How do you grip a protein surface that mixes greasy patches with positive charge? Our target, a DUF4440 domain-containing protein from Phenylobacterium, offers a site built largely of strands, where tyrosines, leucines and glycines lie among arginines and lysines. A binder has to come to terms with both kinds of chemistry.

Here is the target: MMRTLFLIGLLALGEPALAAAPTRLTEPAVRDFVGRQSKAWNAGDLGRYFALFAPGATFTDQGRAKDGRVVPYGTSTLAEARAQTRRARAKSKVAETTLISRIEIAPDGRSARVVAGEQIVLTTAGRARHLCAERVQTLIATPAGLRSKGQTDTYGPCR

We start from this 89-residue minibinder: MKKTFKIIDEDNPENSFEVEVEVDPDDDMSVGVAKSKKGNSLTLFLFPDGDLMIFLSNKNGKEVTVGSSSLYSSEEEYLEEATKKIKEL

Predicted starting complex, target first:
């Protein structure tokens, strides 16, 4: 009876939700996060979408030429990416399908590298364009849940 | 097949770009990349219907987009806008 009361008393302190967030990333949690990114993005819910990124996140875009040369054409902060996206959505519609090809969880379980293919349909002035990107991002565990440190998209044909 | 695009700043030739795009007719888009003598970068997407998208950045990584050529009445008008934007780099 007294031992049970001691244990209950300690639990009643309920102090820190003691890393209630997952202490180790799992593949299902990573897939769920990427699914939430994709859903918010395709719905045009930019507030929900950009809330999934860490404050210091960066967004890099680059093209791969047929000879294999890659030249980055933009690296944006989170604030810049949000502003660029609002302007682009005013002129264009986008739909993306995300196909995860690789998930690499760090040995300590606190981060994951995700490689995905993005199949993109961009419609501007009534003309649909198809392009693909390889997206690489690093996810980190935070007290508020998973966050992305940003992404690098490398654009090329969908073939 | 190869196509070449020139975006020329006659007043400041070091800002100019010459970009070659290798086109495969089976691809749904083609990519060209180039650097200017000033060290700025240009990426060009060419689509099967002839539409272009040009992206510019300075050597510090600041992006300036020209947008889609489908928003312009001609390719010539679009490339003239690209020329104005390379002066902003």
């Amino acid at each position: 009876m007294m031992r049970t009361l001691f244990l209950i008393g300690l639990l009643a302190l309920g102090e820190p939700a003691l890393a209630a967030a997952p202490t180790r990333l799992t593949e299902p949690a990573v897939r769920d996060f990427v699914g939430r990114q994709s859903k918010a993005w395709n719905a045009g819910d930019l507030g929900r979408y950009f809330a999934l990124f860490a404050p210091g996140a960066t967004f890099t875009d680059q093209g791969r030429a047929k000879d294999g040369r890659v030249v980055p054409y933009g690296t944006s902060t989170l604030a810049e990416a949000r502003a660029q996206t609002r302007r682009a959505r005013a002129k264009s519609k986008v739909a993306e399908t995300t196909l995860i090809s690789r998930i690499e969880i760090a040995p300590d379980g606190r981060s994951a590298r995700v490689v995905a293919g993005e199949q993109i349909v961009l419609t501007t002035a009534g003309r649909a364009r198809h392009l693909c990107a390889e997206r690489v991002q690093t996810l980190i565990a935070t007290p508020a849940g998973l966050r992305s440190k940003g992404q690098t998209d490398t654009y090329g044909p969908c073939r | 097949m190869k196509k070449t695009f020139k975006i020329i700043d006659e007043d400041n030739p070091e800002n100019s770009f010459e970009v070659e795009v290798e086109v495969d007719p089976d691809d749904d888009m083609s990519v060209g990349v180039a650097k200017s003598k000033k060290g700025n970068s240009l990426t060009l997407f060419l689509f099967p219907d002839g539409d272009l998208m040009i992206f510019l950045s300075n050597k510090n990584g600041k992006e300036v987009t020209v947008g889609s050529s489908s928003l312009y009445s001609s390719e010539e008008e679009y490339l003239e806008e690209a020329t104005k934007k390379i002066k902003e780099l």

Every structure and outcome here is computed, and nobody has measured binding. Each design makes one swap in the best binder so far, which we'll call the incumbent.

## Design 1: F47D

Were the binder to take on F47D, the predicted result would be a large loss of binding. F47, on its fourth strand, rests against the target's R129, and with aspartate no reliable complex emerges. An acid might seem a natural partner for arginine, but the ring's broad face apparently matters more.

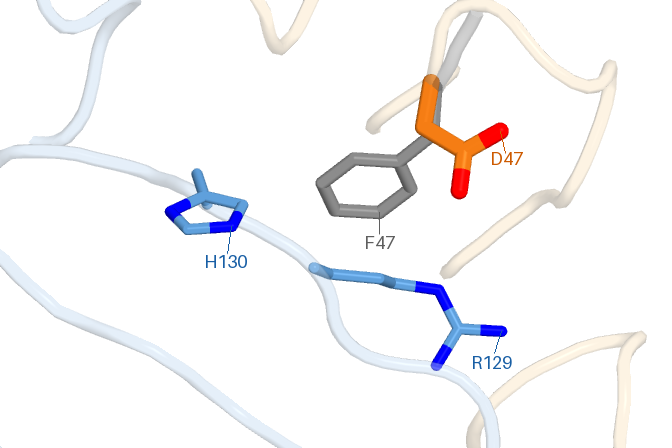
F47D overlaid on the earlier pose near target R129 and H130, with the old side chain gray, the new one orange and target residues blue. The close-ups each come from a single predicted structure, whose polar contacts are dashed; the description keeps to bonds found in a majority of the models.

## Design 2: L56Y

Here we examine L56Y. Predicted binding is greatly diminished. L56, on the binder's fifth strand, only grazes the target's Y73, yet the variant cannot be placed with confidence. So slight a contact doesn't explain the loss.

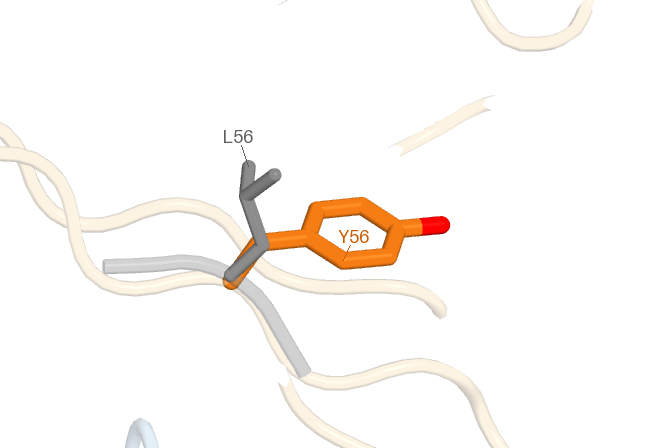
L56Y overlaid on the earlier pose, with no target residue near enough to draw.

## Design 3: D49H

If you make D49H, modelled binding goes down sharply. The binder's loop residue D49 just brushes the target's R127, and histidine leaves the docking uncertain. Negative charge near that arginine may count even without close packing.

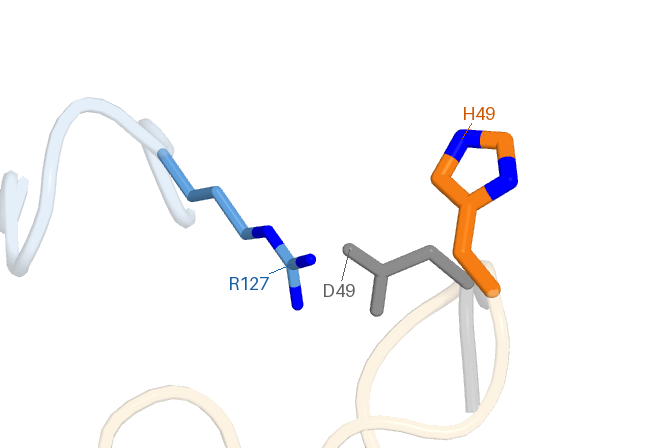
D49H superimposed on the earlier pose, beside target R127.

## Design 4: V31F

With V31F, we would expect a severe loss of binding. V31, on the binder's third strand, sits against the target's G63, R64 and A65. Phenylalanine yields no convincing complex, probably because the ring is too bulky so near the target's backbone.

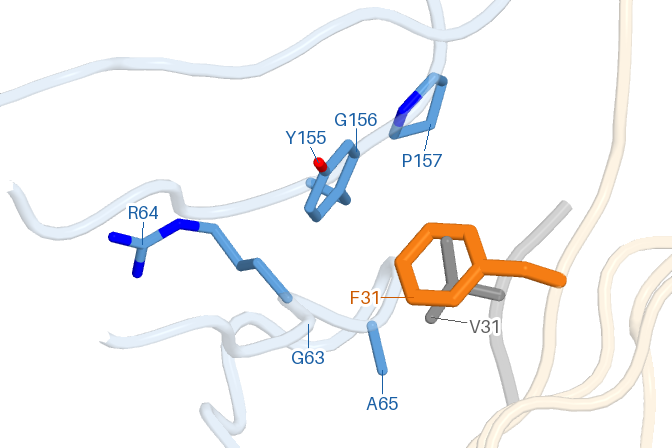
V31F with target G63, R64, A65 and Y155.

## Design 5: D28Q

Now consider D28Q. Computed binding is much weakened. In a binder loop, D28 touches the target's C158 and hydrogen-bonds to its backbone. With glutamine the binder has no dependable placement, suggesting that this contact needs aspartate's short reach or its charge.

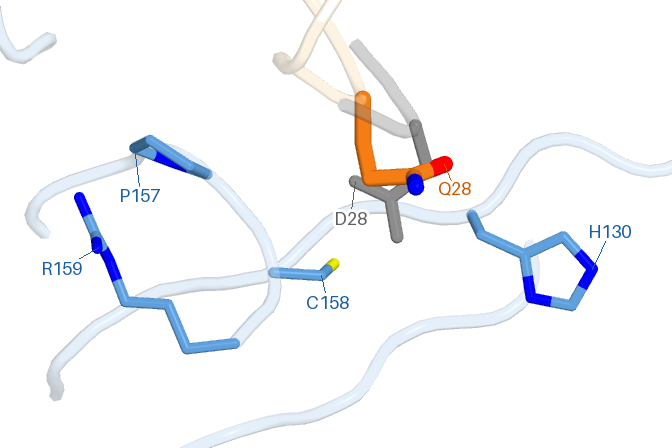
D28Q with target H130, P157, C158 and R159.

## Design 6: V31I

If you make V31I, predicted binding goes down. Isoleucine keeps valine's contacts with the target's G63 and R64, but gives up A65 and reaches Y155. In this setting that seems a poor trade, and the starting binder remains the incumbent.

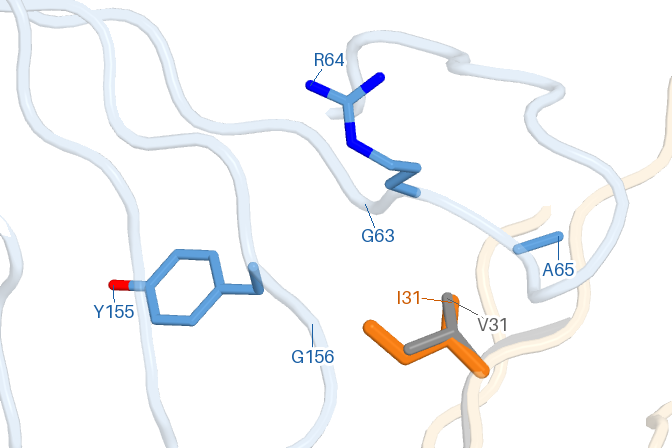
V31I with target G63, R64, A65 and Y155.

## Design 7: F55Y

Were the binder to adopt F55Y, the modelled result would be far weaker binding. F55, on the fifth strand, leans on the target's Y73, and adding a hydroxyl leaves no trustworthy arrangement. Perhaps that group lacks room or a hydrogen-bond partner.

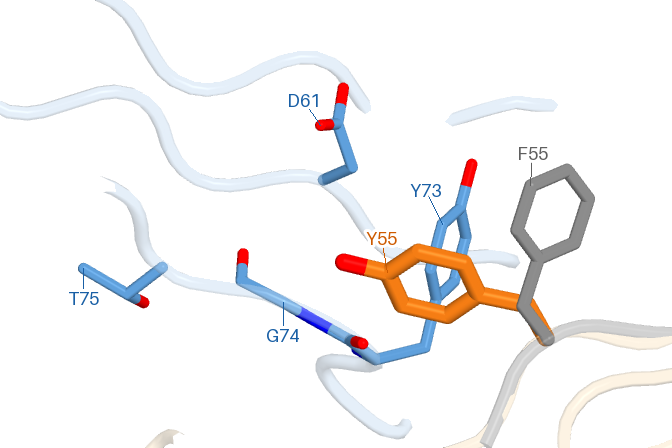
F55Y overlaid on the earlier pose, near target D61, Y73, G74 and T75.

## Design 8: M29V

Here we examine M29V. Predicted binding is enhanced. In this binder loop, methionine and valine both meet the target's L131, G156 and P157, so the partners alone don't explain the gain. A shorter, less flexible side chain may settle there more easily. This becomes the incumbent, and we carry V29 forward.

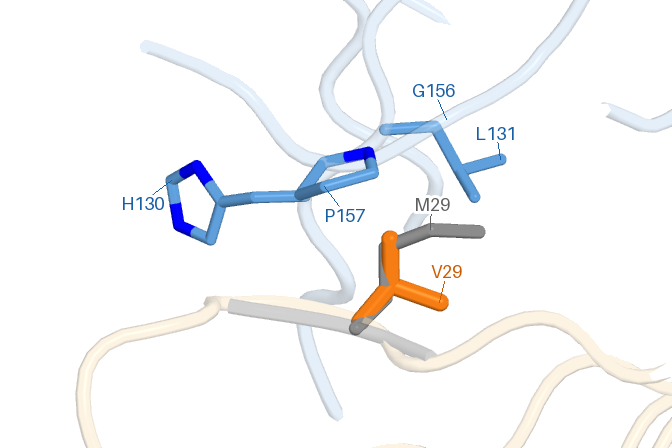
M29V with target H130, L131, G156 and P157.

## Design 9: S70Y

Make S70Y, and expected binding falls steeply. The incumbent's loop residue S70 skims the target's T124, A125, R127 and R129. With tyrosine no clear binding mode appears, possibly because a gap that admits serine cannot hold a ring.

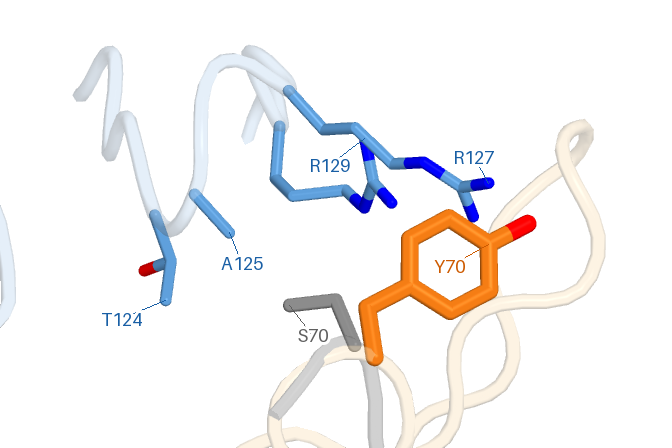
S70Y superimposed on the earlier pose, among target T124, A125, R127 and R129.

## Design 10: T43W

Taking on T43W would bring a large predicted loss of binding. T43, on the binder's fourth strand, lies against the target's Y73. The tryptophan variant finds no credible fit, and I suspect its double ring holds the surfaces apart.

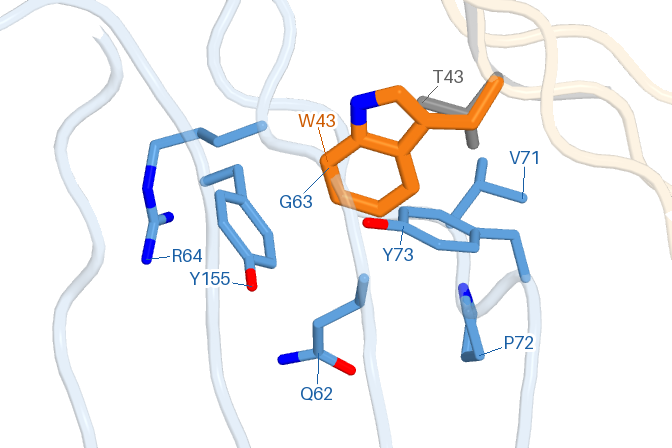
T43W overlaid on the earlier pose, near target G63, V71, Y73 and Y155.

## Design 11: D28Y

Now we look at D28Y. Modelled binding is greatly reduced. The incumbent's D28 touches the target's H130 and C158, still with its backbone hydrogen bond. Tyrosine, like glutamine, leaves the complex unresolved, which again points to a need for a small acid.

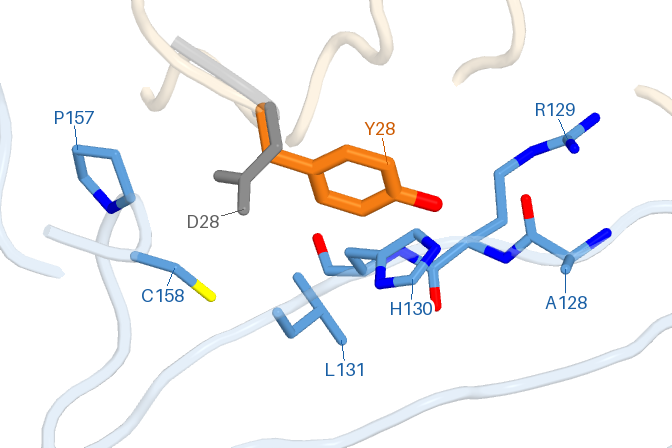
D28Y set onto the earlier pose, near target H130, P157 and C158.

## Design 12: V31I

If you make V31I in the present incumbent, predicted binding goes up. Isoleucine again meets the target's G63, R64 and Y155. Why does the same swap now help? The only sequence difference from design 6 is the binder's V29. Alongside it, V31 already lacks the contact with target A65, so reaching Y155 may now be a gain without a sacrifice. The new incumbent carries V29 and I31.

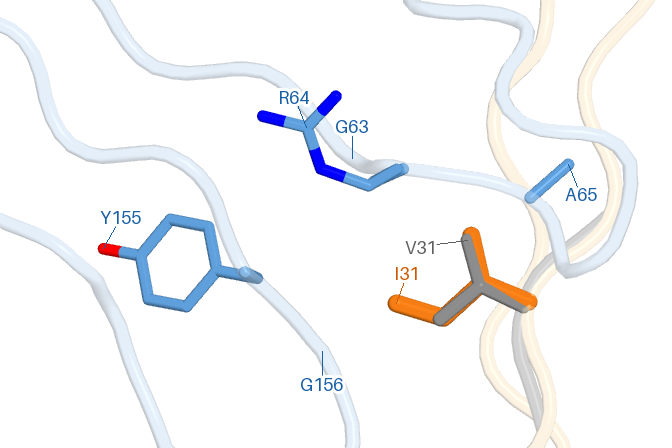
V31I with target G63, R64, A65, Y155 and G156.

## Design 13: I31A

Were the binder to take on I31A, computed binding would suffer badly. I31 spans the target's G63, R64 and Y155, whereas alanine gives no reliable docking. A lone methyl group probably underfills the space that phenylalanine seems to overfill.

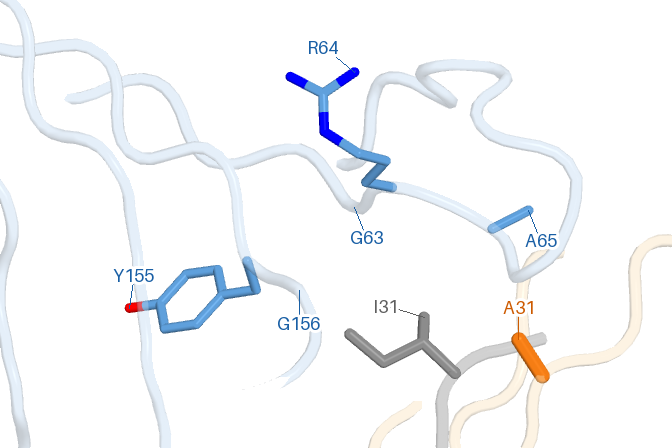
I31A with target G63, R64 and Y155.

## Design 14: T43V

Here we examine T43V. Expected binding is strengthened. Threonine touches the target's Y73, while valine also reaches G63 and V71. Replacing a hydroxyl with a methyl preserves the branched shape and plausibly suits this nonpolar patch. Elsewhere, binder D24 gains packing against target K66 and binder V33 against target A65, while binder V29 loses target G156. V43 joins V29 and I31 in the incumbent.

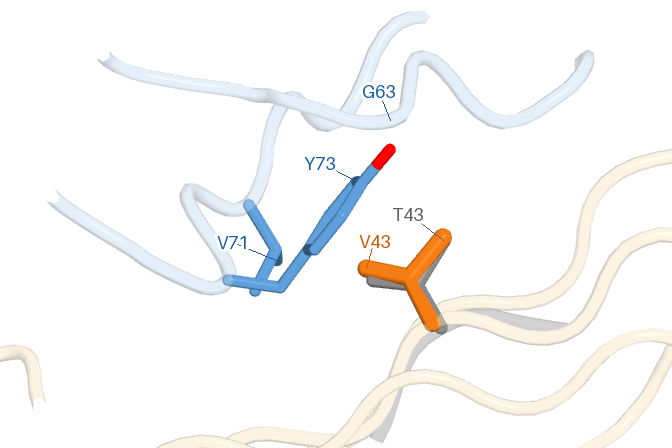
T43V with target G63, V71 and Y73.

## Design 15: D27A

If you make D27A, predicted binding more or less stays put. The binder's loop residue D27 forms a salt bridge with target K66 and rests on P157, while alanine only grazes P157 and R159. Binder D24 stops packing against K66, but binder E22 gains a salt bridge to that lysine, which may compensate. We keep the incumbent.

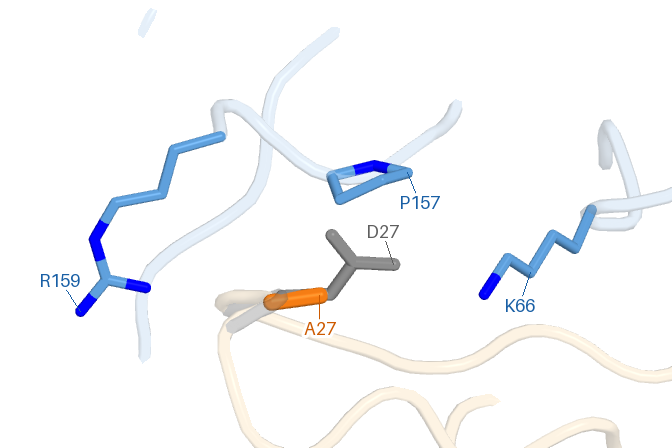
D27A with target K66, P157 and R159.

## Design 16: F55H

Were the binder to take on F55H, the modelled result would be little change in binding. Histidine lies against the target's Y73 as phenylalanine does. Some polarity thus seems tolerable, so tyrosine's trouble here may be its length. The incumbent keeps F55.

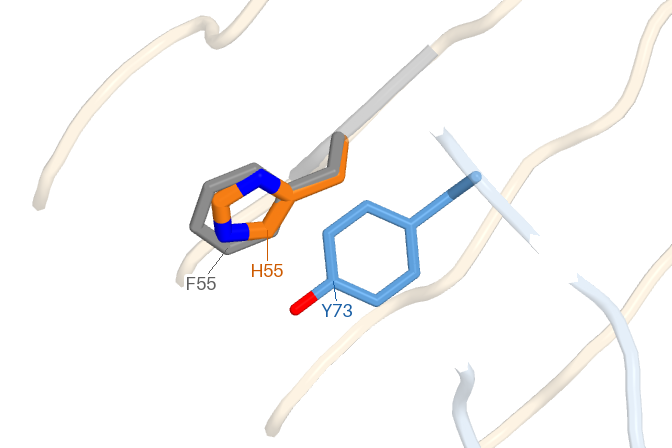
F55H beside target Y73.

## What this target wants

The best design overall is design 14, which combines M29V, V31I and T43V. It is predicted to bind far better than the start, with a confidently modelled interface.

Here is its sequence: MKKTFKIIDEDNPENSFEVEVEVDPDDDVSIGVAKSKKGNSLVLFLFPDGDLMIFLSNKNGKEVTVGSSSLYSSEEEYLEEATKKIKEL

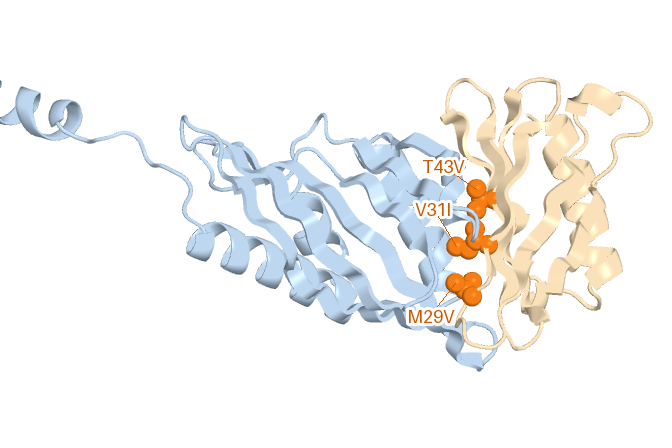
The final complex, with the target pale blue, the binder pale orange and the side chains changed by M29V, V31I and T43V as orange spheres.

The predictions favor compact, branched, nonpolar side chains against this site. Binder V29 covers target L131 and P157, binder I31 fits against target G63, R64, Y155 and G156, and binder V43 meets target G63, V71 and Y73. Judge neighbors together, since isoleucine at 31 helps with valine at 29 and hurts with methionine there.

Around these, they favor rings at binder positions 47 and 55: phenylalanine against target R129, and phenylalanine or histidine against target Y73. Binder V33, F45 and D51 also contribute contacts, though no swap tests them. Keep the binder's D28 for the backbone of target C158, and its D49, which ends up salt-bridged to target R127 and R129. The acid at binder position 27 appears dispensable.

As for what to avoid in the binder, the predictions argue against large rings at 28, 31, 43 and 70, tyrosine at 55 or 56, aspartate at 47, and a side chain as small as alanine at 31.